The starting design is a nanobody modelled against a thioredoxin domain-containing protein from Paenibacillus, with all three CDR loops touching the target.

Target: MHSKLDRIFRAKAGDRDELLQNYSVGDLFPSEPIVLEGEERFLFCFISLYCLDCVDLLPHLNKMSELFSGEFILFTDASHEENMEIADHFGYKFTLISCTKEELAMKYRVYLTPFIYVLDSNSVVIAAHNVQNEAELMRLLKSLSLLKPLTTAEAGGSS

Starting nanobody: EVQLQASGGGLVQAGGSLRLSCAASGRTLSLALAAWFRQAPGKEREFVTAINWRGGSTSYTDSVKGRFTISRDNAKNTVYLEMNSLKPEDTAVYYCATTQVYSEYFIPDEDGYNYWGQGTQVTVSS

Folding the sequences together gives this model.
């Protein structure tokens, strides 16, 4: 009996290594139930309320969503009602998706949060990154040319 | 804030049809779910139908299946309810409700929607 358990644990360890790989650039992403239309780029941002970096990111997401050149969608492991409260508290205007920890890992292959995927309109992954804070997310979006042009006031230059 | 305007109600004979509209005014929530609820006189408000704004899936209470159709127009931020083969028991105030949060486990529950219209009266005479 215990030798069967050893085989099971070893198989799970090997399978866990495979299951711990995010989708890669070029992969087809399982975007259902989200229909990807009306934009050329989609940012799927994944957070967990049990993650301190994620909680610290929440106040910045409204600005990030406004600056992103495309549609921003937030996935959380919070309940539906908790997500309604979060959206009301921060004044979010984007869609929030309630999902389980199992869906995060098994469907979306998100194992560390905060995590982002950027998709094209065919649900193909353009970028996949763990990000720790607003600055890192902003730097990533800038490097991919995914930010909207800043207003003159926000440009911060000669004004 | 989001303001929901439901319209299209009225008086109709049994067997008739009506089309309700629910328009979200003000820009600009990316809505995830929309639903119609109804409240008949002396009864609690009940779920009628819902649509996932993002994925196009729909759900209907059994008593309206095959007779009612929910649809959406994302460009107009409007949800429609086409009601055919109306019966006197369909008489109610019909309320539209929406949220920017998607979770299929909350579609039939009033507590799953945080923006509500004022309602439109549908009266079906026998």
């Amino acid at each position: 009996m215990h030798s069967k358990l050893d085989r099971i644990f070893r198989a799970k360890a090997g399978d866990r290594d495979e299951l711990l790989q995010n989708y890669s650039v070029g992969d087809l992403f399982p975007s259902e139930p989200i229909v990807l239309e009306g934009e050329e780029r989609f940012l799927f941002c994944f957070i967990s309320l049990y993650c301190l970096d994620c909680v610290d990111l929440l106040p910045h997401l409204n600005k990030m969503s406004e600056l992103f050149s495309g549609e921003f969608i937030l996935f959380t492991d919070a309940s539906h009602e908790e997500n309604m409260e979060i959206a009301d508290h921060f004044g979010y205007k984007f869609t929030l998706i309630s999902c389980t920890k199992e869906e995060l890992a098994m469907k979306y292959r998100v194992y560390l949060t905060p995590f982002i995927y950027v998709l094209d309109s065919n649900s193909v992954v353009i970028a996949a990154h763990n990000v720790q804070n607003e600055a890192e997310l902003m730097r990533l979006l800038k490097s991919l040319s995914l930010l909207k042009p800043l207003t003159t006031a926000e440009a911060g230059g000669s004004s | 804030e989001v303001q929901l305007q439901a319209s299209g109600g009225g008086l109709v004979q049994a067997g008739g049809s009506l089309r309700l509209s629910c328009a979200a005014s003000g820009r600009t929530l990316s809505l995830a779910l929309a639903a119609w609820f109804r409240q008949a006189p002396g009864k609690e408000r009940e779920f009628v139908t819902a649509i996932n704004w993002r994925g196009g899936s729909t759900s209907y209470t059994d008593s309206v299946k095959g007779r009612f159709t929910i649809s959406r127009d994302n460009a107009k931020n409007t949800v429609y309810l086409e009601m055919n083969s109306l019966k006197p028991e369909d008489t109610a105030v019909y309320y539209c409700a929406t949220t920017q949060v998607y979770s299929e486990y909350f579609i039939p529950d009033e507590d799953g929607y945080n923006y509500w219209g004022q309602g439109t009266q549908v009266t079906v005479s026998s």

Nothing here has been assayed, so every structure and every effect on binding is a prediction. Numbering runs sequentially along each chain, with no antibody scheme.

In CDR3, Q100 and Y102 pair backbone to backbone with the target strand at L96 and S98, while V101, S103 and F106 gather around the target's helical H80. In CDR2, R54 forms a salt bridge with target E71, and in CDR1, S30 lies along target K93 to T95. Each step makes one swap in the parent sequence, meaning the best nanobody so far.

For the E104D variant, binding to the target probably deteriorates sharply. This CDR3 glutamate has no steady contact in the parent, and with aspartate no reliable pose emerges. The charge is the same, so reach or loop conformation may matter, but the parent's contacts don't explain the loss.

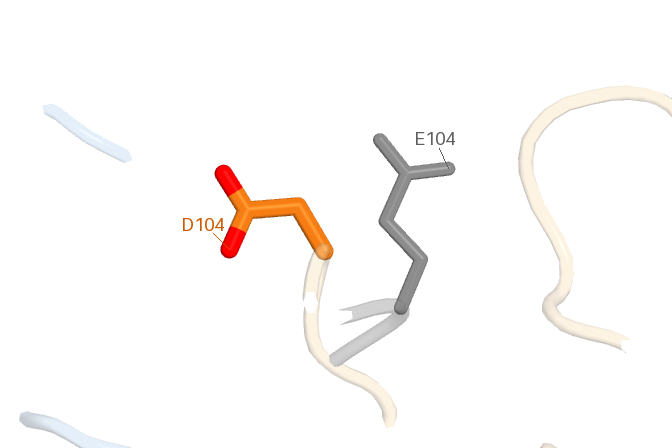
E104D, with no target residue near enough to draw; close-ups show the old side chain in gray, the new in orange and target residues in blue. Here and below, any dashes link polar atoms that lie close in one sampled model; a bond that most other predictions lack is treated as absent in the text.

Next is Y102L, and the predicted call is greatly reduced binding. The tyrosine rests against target P33 and I97 while its backbone pairs with the strand. Leucine gives no trustworthy pose, which suggests that hydrophobicity alone is not enough here.

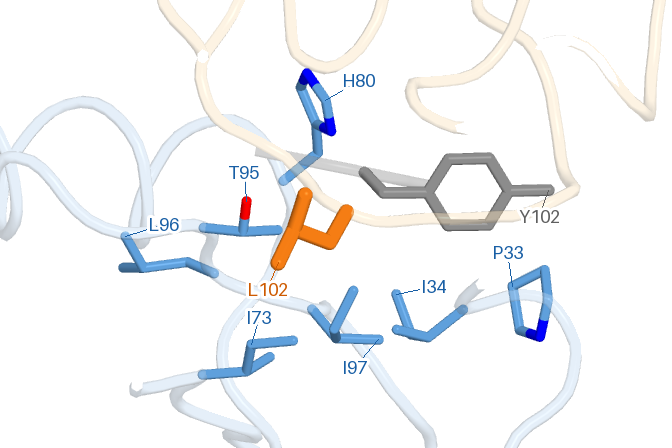
Y102L, overlaid on the parent's pose, near target P33, L96 and I97.

Incorporating G55Y is expected to reduce affinity. The CDR2 glycine makes a backbone hydrogen bond with target P33. Tyrosine trades that for packing against target P33 and I34, and the nanobody's Y102 loses touch with P33. Close backbone approach seems worth more here than a ring.

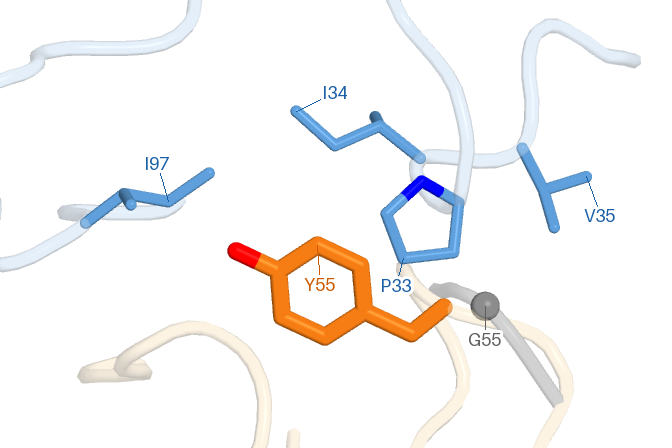
G55Y beside target P33, I34 and V35.

With Y102I engineered in, the target should find the nanobody a looser partner. Isoleucine keeps the strand pairing and the packing on target P33 and I97, and adds T95. CDR3 gains contacts with target H80, but S30 and R54 give up backbone hydrogen bonds to target T95 and V35. A strand-friendly, β-branched residue may preserve the pairing while seating the other loops less well.

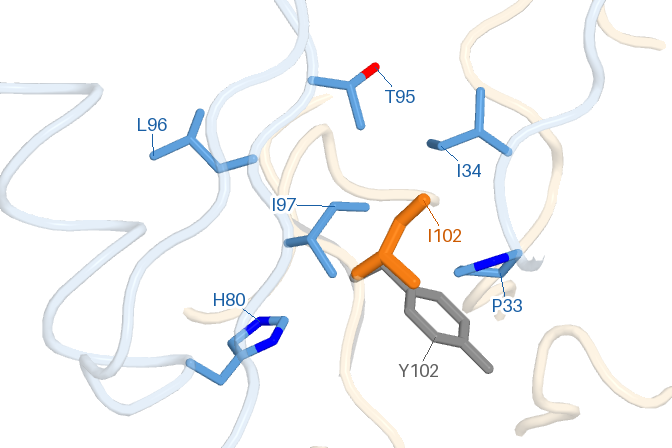
Y102I among target P33, T95, L96 and I97.

For Y102W, binding probably falls steeply. Tyrosine's strand pairing and packing give way to a complex that cannot be placed with confidence. Aromaticity is evidently not sufficient either, and the larger indole may fit poorly by target P33 and I97.

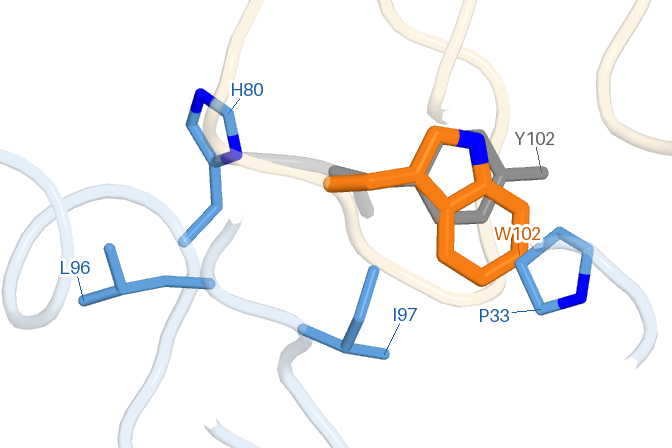
Y102W with target P33, H80, L96 and I97.

On L29R, the prediction is enhanced binding. The CDR1 leucine only grazes target Y92 and K93, and arginine has no steady contact of its own. The gains lie elsewhere: R27 hydrogen bonds to the backbone of target Y92, R54 packs against target T95, and V101 against target L96. The benefit may be indirect, through how the loops settle. L29R joins the parent sequence.

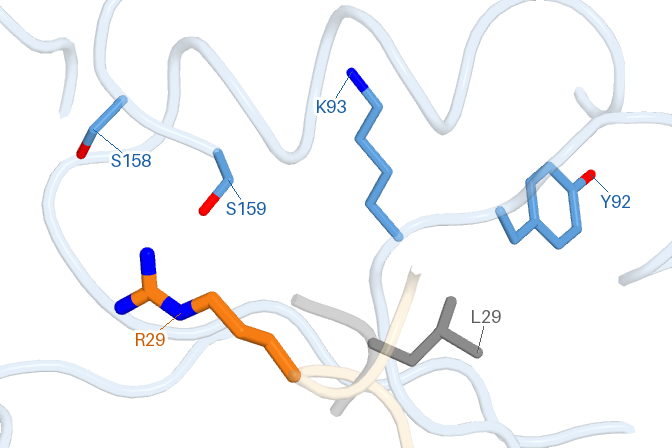
L29R near target Y92 and K93.

Incorporating T99Y is predicted to cut affinity heavily. The threonine, just before the paired stretch of CDR3, only brushes target M84, and tyrosine leaves no dependable pose. A large ring may crowd the loop out of shape.

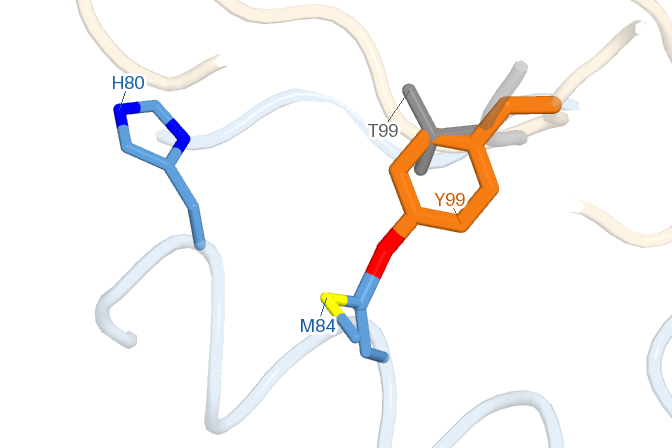
T99Y with target H80 and M84.

Put G112P into this binder, and the target will likely find it a much looser partner. The CDR3 glycine's backbone hydrogen bonds to target H80, whereas proline merely packs against it. F106 also leaves that histidine, and R27 loses its bond to target Y92. Proline has no amide hydrogen and restricts the backbone, and either could be responsible.

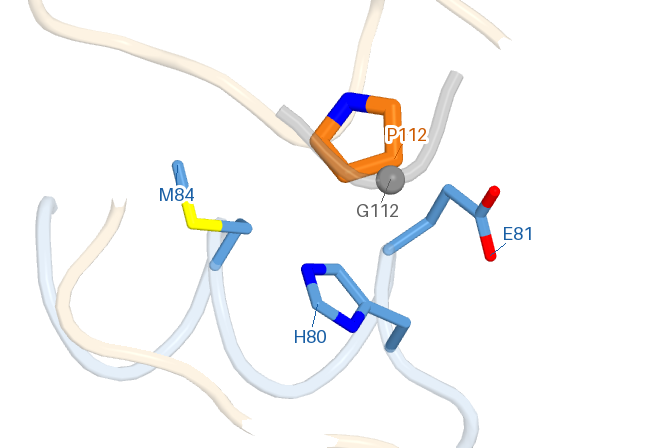
G112P beside target H80, E81 and M84.

For the R29S variant, binding probably weakens. Arginine had no lasting contact, and serine just skims target T95. In CDR3, V101 comes off target L96, and F106 comes off target H80 as S103 and I107 gain contacts there. This again hints at an indirect role for position 29.

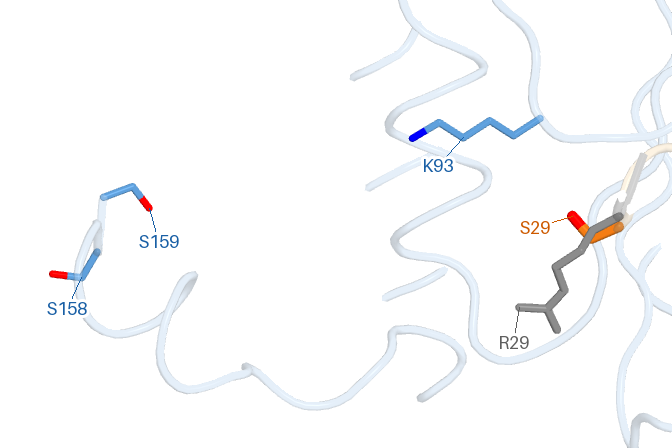
R29S near target K93, S158 and S159.

The predicted call on Y102K is a large drop in binding. No credible pose survives replacing the ring that lay against target P33 and I97. A flexible, charged side chain is plausibly a poor match for that nonpolar patch.

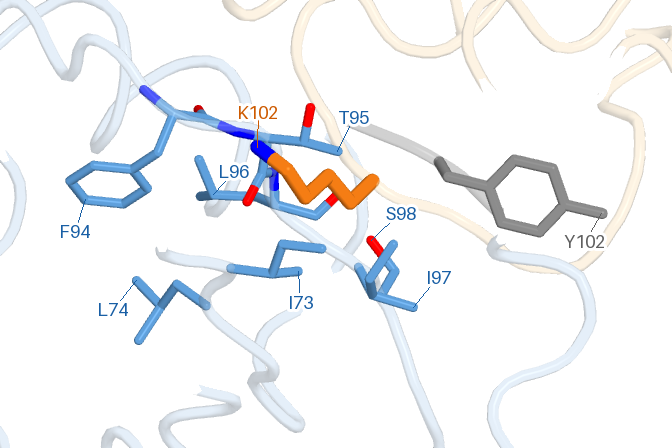
Y102K, overlaid on the parent's pose, near target T95, L96 and I97.

Incorporating Y115A is expected to leave affinity about the same. In the current parent, this tyrosine at the end of CDR3 hydrogen bonds to target D88, and alanine makes no steady contact. Elsewhere, N52 loses a bond to target P33, while E104 gains a salt bridge with target K107 and Y105 meets target E103. The D88 bond looks dispensable, or is compensated for. The parent keeps Y115.

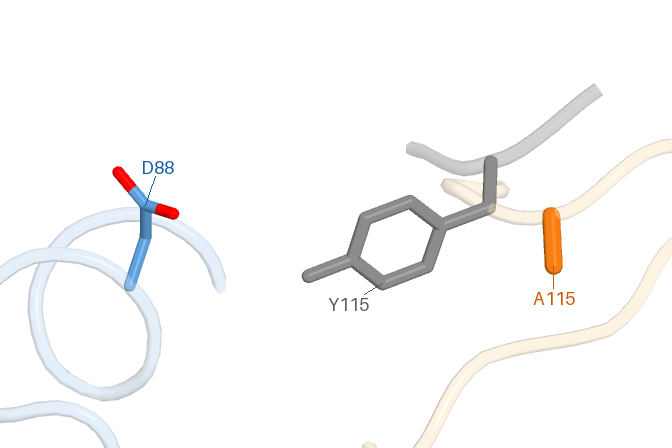
Y115A with target D88.

With R29E built in, the target is predicted to find a looser partner. Unlike arginine, glutamate packs against target K93, but it forms no salt bridge, and R54 slips off target T95. Arginine now beats leucine, serine and glutamate, so positive charge or length may help, though direct contacts don't show how.

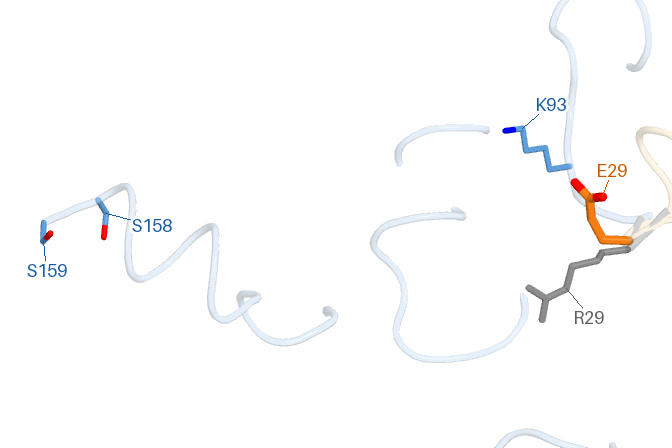
R29E near target K93, S158 and S159.

For G112D, binding probably declines. Aspartate retains glycine's backbone bond to target H80 and adds packing there, while R54 and V101 lose their contacts with target T95 and L96. Since proline also falls short, the loop may need glycine's small size or flexibility.

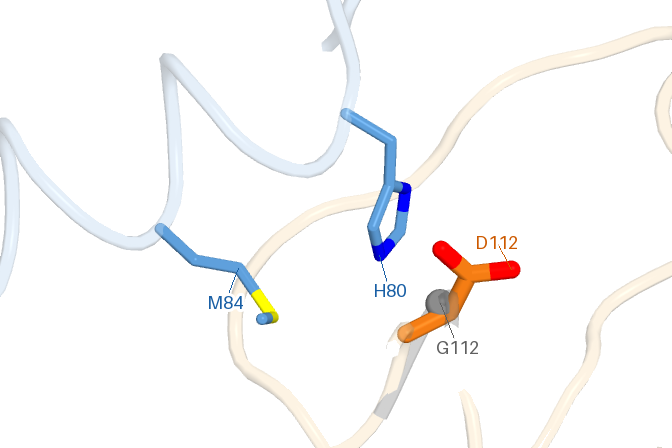
G112D beside target H80 and M84.

Then comes S103T, with a forecast of reduced binding. Both residues pack against target H80. R29 gains a salt bridge with target E71, but N52, R54 and V101 lose contacts with target P33, T95 and L96, respectively. The extra methyl may nudge the loops, although the contacts offer no clear cause.

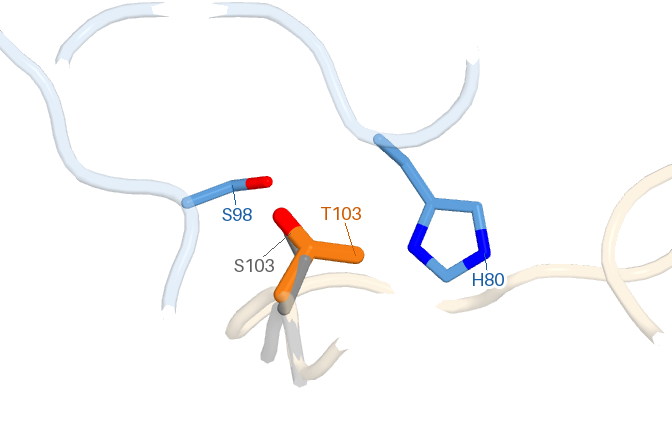
S103T with target H80 and S98.

Incorporating F106K is predicted to boost affinity. In the parent, this CDR3 phenylalanine leans on target H80, whereas lysine forms a salt bridge with the neighbouring E81. S103 gains a hydrogen bond to target H80, and R29 a salt bridge with target E39. Charge pairing seems to suit this acidic spot better than a ring. The R54 and V101 contacts with target T95 and L96 disappear here too, so losing them does not by itself explain the earlier setbacks. F106K is kept.

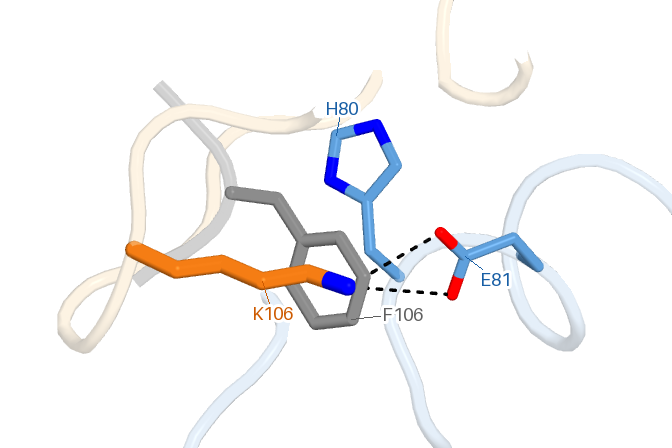
F106K beside target H80 and E81.

The best design overall is L29R+F106K, predicted to bind far better than the start and modelled with a confident interface.

Final nanobody: EVQLQASGGGLVQAGGSLRLSCAASGRTRSLALAAWFRQAPGKEREFVTAINWRGGSTSYTDSVKGRFTISRDNAKNTVYLEMNSLKPEDTAVYYCATTQVYSEYKIPDEDGYNYWGQGTQVTVSS

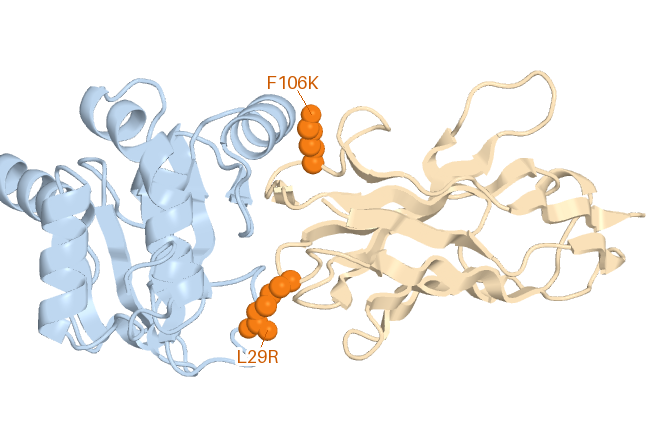
The final complex, with the target in pale blue, the nanobody in pale orange and the side chains at 29 and 106 as orange spheres.

For this target, the predictions favor a CDR3 that pairs with the strand at L96 and S98 through binder Q100 and Y102, with tyrosine the best residue tried against target P33. Around target H80, they favor keeping binder V101, a small serine at 103 and glycine at 112. Binder 104 does better as glutamate than aspartate, and in the final model it reaches target K107 and Y108, with Y105 alongside at target S98 and C99. Positive side chains suit the target's acidic residues: binder K106 pairs with E81, R54 with E71 and R29 with E39.

The predictions argue against bulky rings at binder 55 and 99, proline or aspartate at 112, threonine at 103, and leucine, isoleucine, tryptophan or lysine at 102. Extra contacts alone are a poor guide, since several swaps add them and still weaken predicted binding.